Our starting design is a nanobody of 125 residues, modelled against the side of a helix in shikimate kinase.

The target sequence: METLAAAARNIVLIGMPGSGKSTIGALLARELAMPFIDTDLVLETREGRPLQQILDERGVTAFLALEESLLLSLNLAGHVVSTGGSAVYSPRAMGHLGKRGVVVFLDASLPVLRKRILNMGNRGIVLAPGRTLDDLYAERKPLYERYADLRISCDQDGPQKVLRKLLQELEIWSGPSKTA

The starting design: QVQLQESGGGLVQAGGSLRLSCAASGRTDLIETVGWFRKAPGKEREFVAAIEWEDGSTYYADSVKGRFAFSRDNAKNTVYLQMNSLKPEDTAVYYCVALLLVPVTPTRPTIEAYWGQGTQVTVSS

Numbering runs sequentially along each chain, without an antibody scheme. Every structure and binding effect here comes from computation, not measurement.

The nanobody uses both framework and loops to cover the target helix that runs through L41, V42, T45 and R46. Framework residues F37 and W115 meet target L41, while binder F47 and Y59 lie against the following loop at G48. In CDR1, E32 forms a salt bridge with target R46 and T33 touches target T45. CDR3 sets V97 and L99 on the helix, then reaches across to target L72 through N75. Each round mutates the parent sequence, meaning the best design so far.

Q: Is predicted binding gained or reduced with D55S?

A: Neither; it is about the same. This CDR2 position makes no lasting target contact as aspartate or serine, so the lost charge probably matters little. Binder T110 picks up a hydrogen bond to the backbone of target N75, but the parent sequence stays as it is.

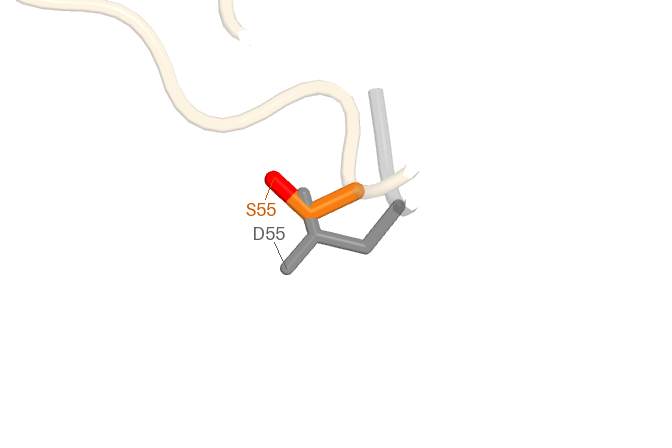
D55S, with the old side chain gray and the new one orange; target residues, blue in the close-ups, are too distant to appear here. In every panel, a dashed line is a polar contact in that particular model; the text counts only contacts that most of the models share.

Q: Would the L99W variant be expected to bind less well than the parent sequence?

A: Yes, far weaker binding is predicted. In CDR3, L99 rests against target V42, T45 and R46. With tryptophan the nanobody cannot be placed reliably, perhaps because the double ring is too large for a spot so close to the helix. Leucine stays.

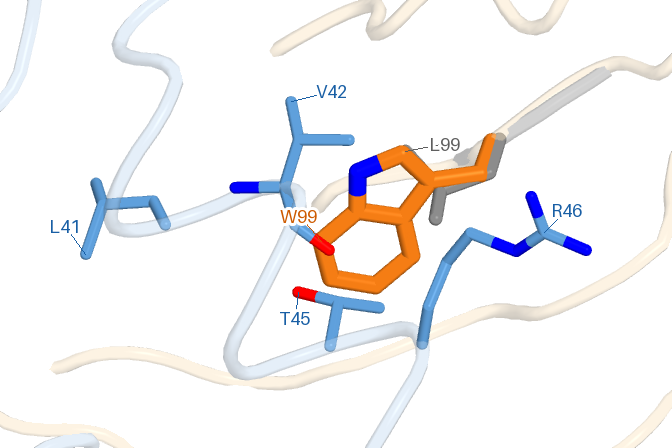
L99W laid onto the parent's pose, beside target L41, V42, T45 and R46.

Q: In which direction do T33R and E52D together push predicted binding?

A: Upward, and both enter the parent sequence. Where threonine only touches target T45, R33 lies along T45 and R46 and hydrogen-bonds to the backbone of both. Arginine has the reach and the donors to engage carbonyls near a helix end. Position 52 in CDR2 has no steady contact before or after, so R33 is the likelier cause, though the pair is not separated.

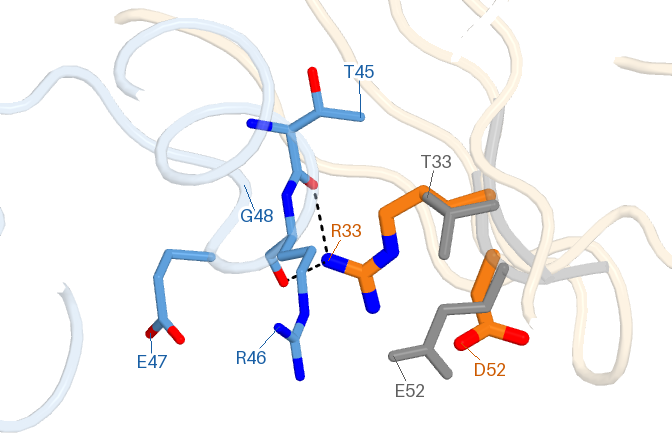
T33R and E52D, with target T45, R46, E47 and G48.

Q: Is modelled binding gained or reduced with T110Y?

A: Neither; it is essentially unchanged. This CDR3 threonine touches target N75, and tyrosine extends the contact to L74. Covering more of that loop brings no evident benefit, and T110 remains.

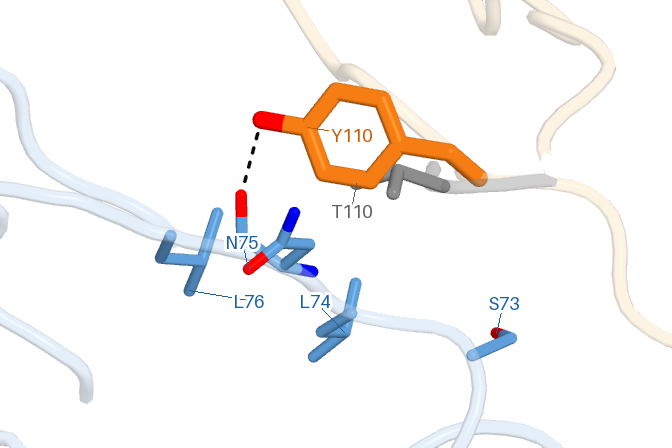
T110Y beside target S73, L74, N75 and L76.

Q: Would one expect A50V to weaken binding relative to the parent sequence?

A: Yes, much weaker binding is expected. A50 in CDR2 only grazes target T45 and G48, whereas valine presses on G48. A firmer contact need not be a better one: the branched side chain may hold the target's loop away from the surrounding binder surface. Alanine is kept.

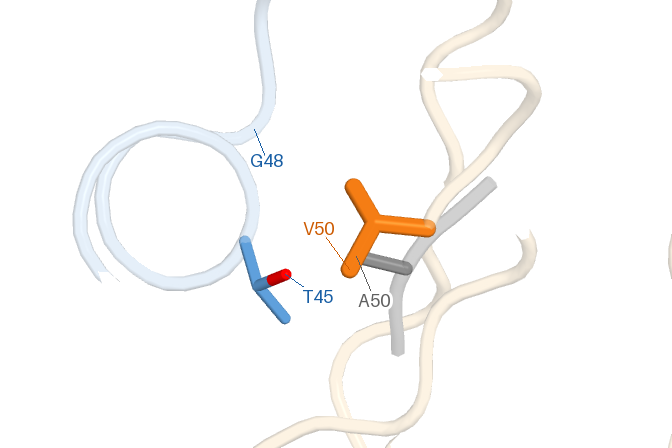
A50V facing target T45 and G48.

Q: Which way does R108S move computed binding?

A: Nowhere to speak of. In the parent sequence this CDR3 arginine just brushes target L72, and serine just brushes N75, so neither seems to contribute much. Binder R45 also comes near the like charge of target R123, with no clear net cost. The mutation is not retained.

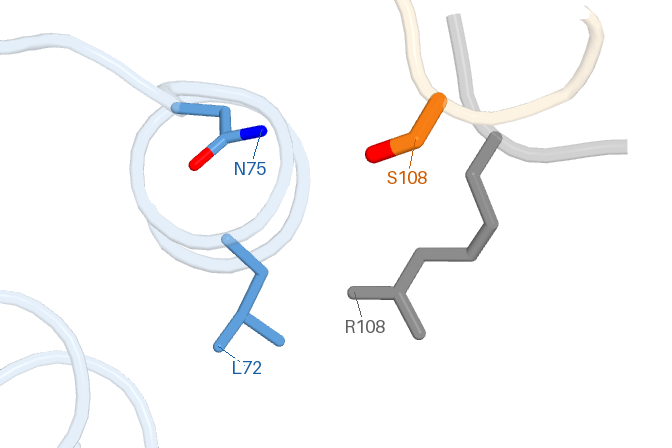
R108S with target L72 and N75.

Q: Is predicted binding gained or reduced with R33Y plus I111L?

A: Greatly reduced, and no dependable pose emerges. Tyrosine is unlikely to reproduce the hydrogen bonds from R33 to the backbone of target T45 and R46. Leucine, meanwhile, changes the branching of a CDR3 residue that sits against target R46 and S73. Either could be responsible, and both are dropped.

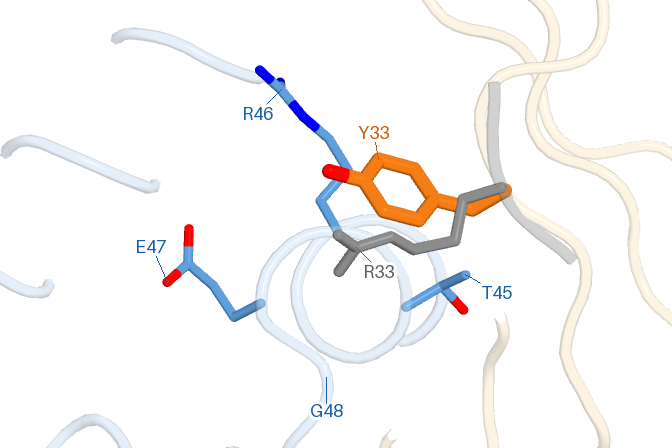
R33Y laid onto the parent's pose, near target T45, R46, E47 and G48.

Q: Would the variant with Y59L and R108Y be expected to bind less well than the parent sequence?

A: Yes, far weaker binding is predicted. In the parent sequence, Y59 of CDR2 covers target G48 and R108 hardly reaches target L72. The variant has no trustworthy placement to inspect. A flat ring suits the exposed backbone of a glycine, so its loss is a plausible cause, but the new tyrosine at 108 cannot be excluded. Neither is kept.

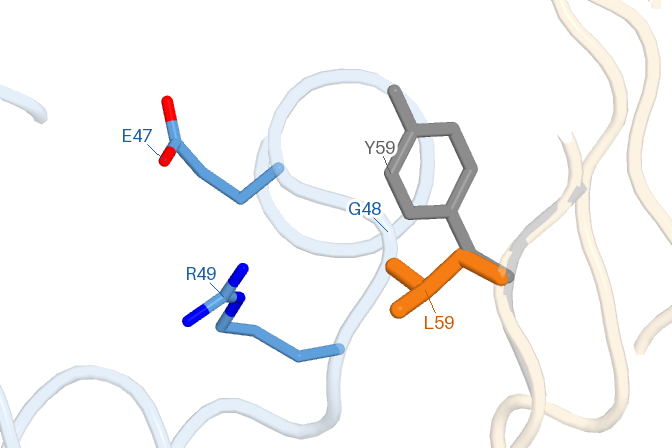
Y59L superimposed on the parent's pose, with target E47, G48 and R49.

Q: In which direction do R33Y and R108Q push modelled binding?

A: Steeply downward. Y33 still touches target R46, but loses the contact with T45 and the backbone hydrogen bonds. Q108 skims target N75, and binder A50 settles against target T45. Since serine is tolerated at 108, the loss of R33 is the more likely explanation, although R33Y is not tested alone. The parent sequence stands.

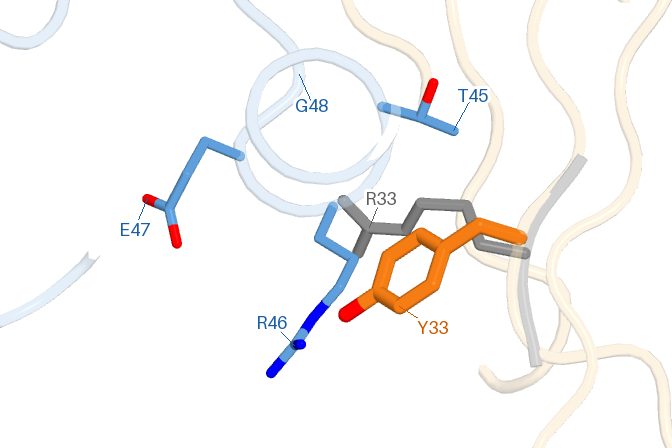
R33Y alongside target T45, R46, E47 and G48.

Q: Is computed binding gained or reduced with V97R?

A: Reduced, by a wide margin. V97, at the base of CDR3, lies against target L41 in the parent sequence, and the arginine variant finds no convincing pose. A long, charged side chain probably has neither room nor a partner in this nonpolar contact. Valine stays.

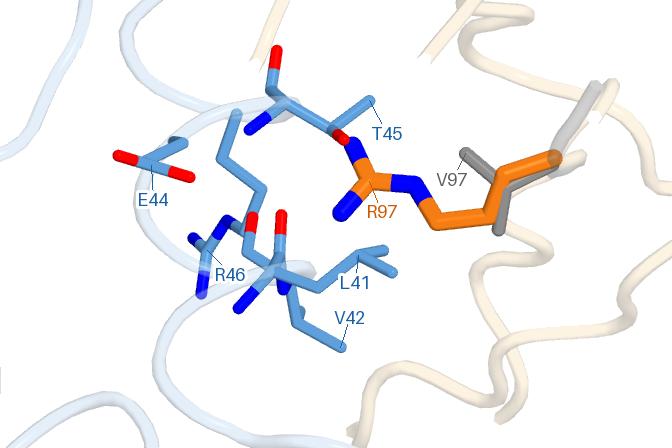
V97R laid onto the parent's pose, with target L41, V42, E44, T45 and R46.

Q: Would the A113M variant be expected to bind less well than the parent sequence?

A: No; it is predicted to bind better. This CDR3 alanine scarcely reaches target F36, I37 and V42, while methionine nestles against I37, L41 and V42. Its flexible, nonpolar chain appears to fill space that alanine leaves empty. Elsewhere, binder E32 regains its salt bridge with target R46, and binder R45 loses contact with target L41. M113 is carried forward.

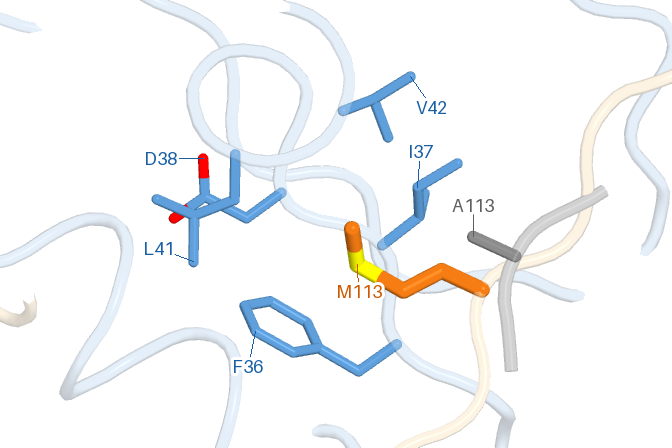
A113M among target F36, I37, D38, L41 and V42.

Q: In which direction does L100A push predicted binding?

A: Upward, so A100 joins the parent sequence. Neither side chain at this CDR3 position has a steady target contact, so direct contacts do not explain the gain. The loop may settle differently: binder E112 gains a hydrogen bond to target H79 and binder W115 one to the backbone of target F36, while binder L99 and I111 lose touch with target R46 and V42, respectively.

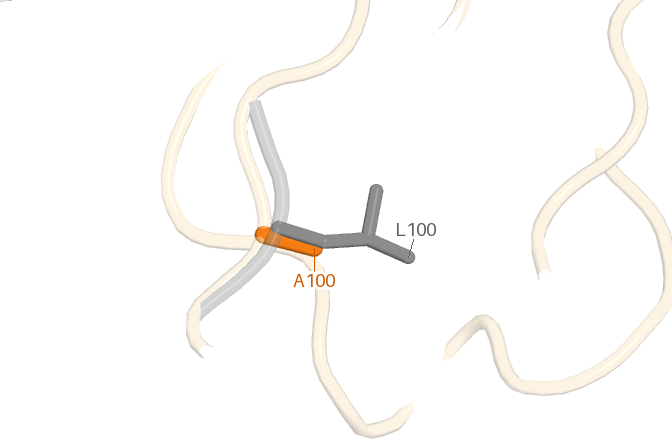
L100A, with no target residue near enough to be drawn.

Q: Is modelled binding gained or reduced with L99A and R108F?

A: Sharply reduced, leaving the pose uncertain. Alanine removes most of the side chain that covers target V42 and T45. Phenylalanine replaces an arginine that now hydrogen-bonds to target N75 through its own backbone. Lost packing on the helix is a reasonable suspect, but the two effects cannot be separated. Both mutations are discarded.

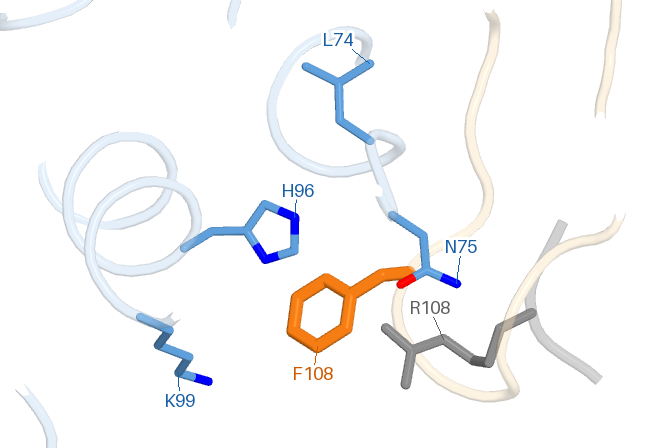
R108F overlaid on the parent's pose, with target L74, N75, H96 and K99.

Q: Is the variant with Y59R and V104N predicted to bind less well than the parent sequence?

A: Yes, weaker binding is expected. R59 still meets target G48 but brings its positive charge close to target R49. In CDR3, N104 turns a faint touch on target N75 into a hydrogen bond to its backbone. Repulsion or the missing ring may outweigh that bond, though the pair leaves this open. Neither is adopted.

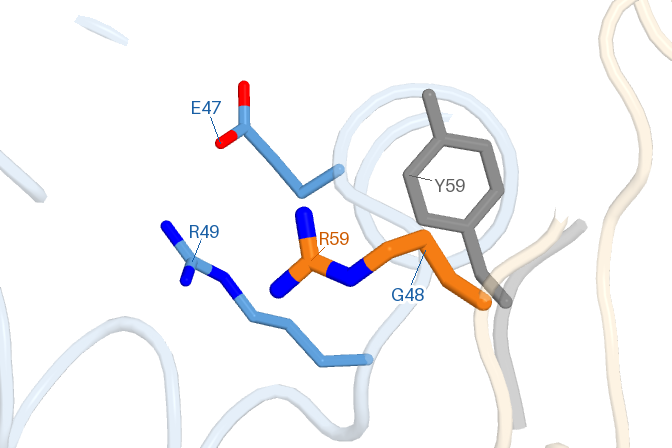
Y59R next to target E47, G48 and R49.

Q: Which way does R108T move predicted binding?

A: Nowhere; it stays roughly put. Threonine rests against target N75, and the backbone hydrogen bond to that residue now comes from binder P109 instead of position 108. The exchange looks about even, and R108 remains.

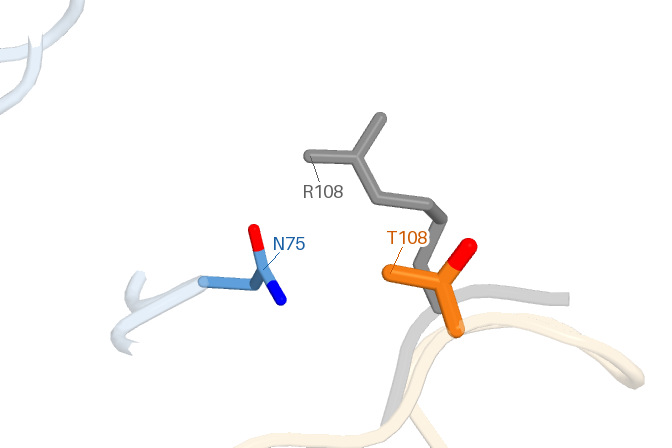
R108T beside target N75.

Q: Is computed binding gained or reduced with T110R?

A: Reduced. In this parent sequence, T110 both touches target N75 and hydrogen-bonds to its backbone. Arginine contacts N75 and L76 but gives up the bond, while binder I111 gains contact with target L74. Tyrosine is tolerated here in an earlier parent that lacks the bond, so its loss or the added charge seems a better explanation than bulk. Threonine stays.

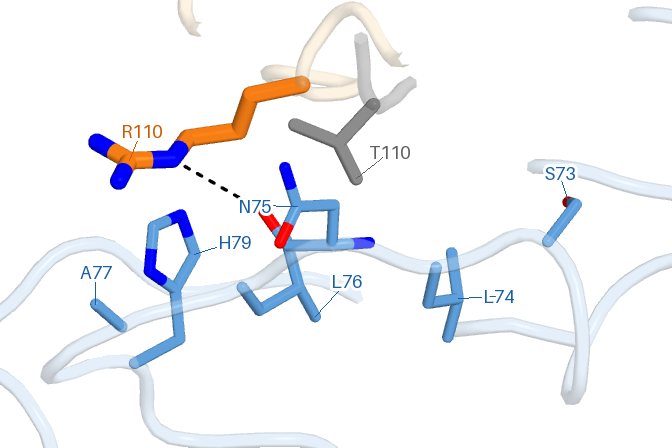
T110R with target S73 through A77, and H79.

Q: Would the L99I variant be expected to bind less well than the parent sequence?

A: No, comparable binding is predicted. Isoleucine covers target V42 and T45 as leucine does, consistent with a site that suits a medium-sized aliphatic group. New contacts of binder I111 with target L70 and binder E112 with target H79 bring no clear advantage, so L99 is kept.

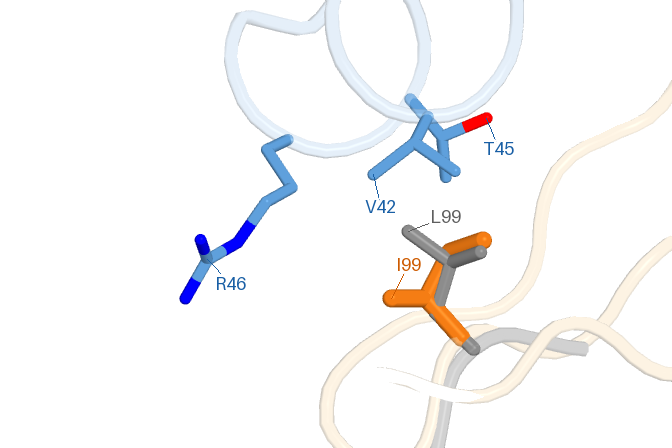
L99I against target V42, T45 and R46.

The best design overall carries T33R, E52D, L100A and A113M. It is predicted to bind far better than the starting design, and its interface is modelled with confidence.

Its sequence: QVQLQESGGGLVQAGGSLRLSCAASGRTDLIERVGWFRKAPGKEREFVAAIDWEDGSTYYADSVKGRFAFSRDNAKNTVYLQMNSLKPEDTAVYYCVALALVPVTPTRPTIEMYWGQGTQVTVSS

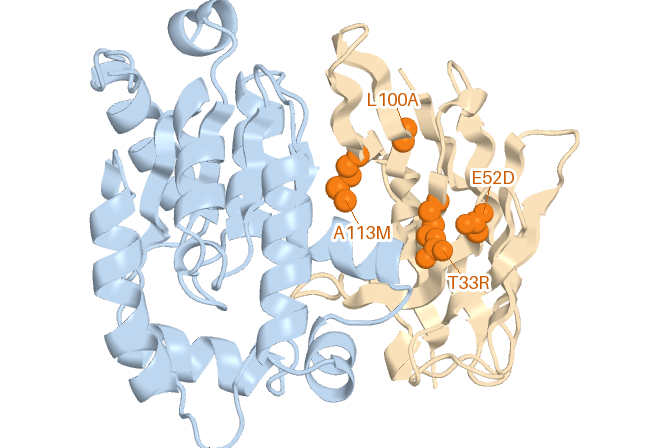
The whole final complex, with the target pale blue, the binder pale orange and the side chains that differ from the start as orange spheres.

So what does this target want from a binder? The predictions favor well-fitted nonpolar cover over target I37, L41, V42 and T45: methionine at binder position 113, leucine or isoleucine at 99, and valine retained at 97. The framework aromatics F37, F47 and W115 complete that surface, although no round tests them. At the helix end, the predictions favor designs with R33 bonding to the backbone of target T45 and R46, and with a small A50 and an aromatic Y59 by target G48. Binder T110 adds a hydrogen bond to the backbone of target N75, and alanine is preferred to leucine at 100, apparently for indirect reasons.

The predictions argue against tryptophan at binder position 99, valine at 50, and arginine at 97 or 110. With less certainty, because those mutations come in pairs, they also discourage replacing R33 or Y59, or placing a positive charge beside target R49. Serine at binder position 55 and small polar residues at 108 change little. Added bulk seems to pay where there is a gap to fill, and to cost where the surfaces already fit.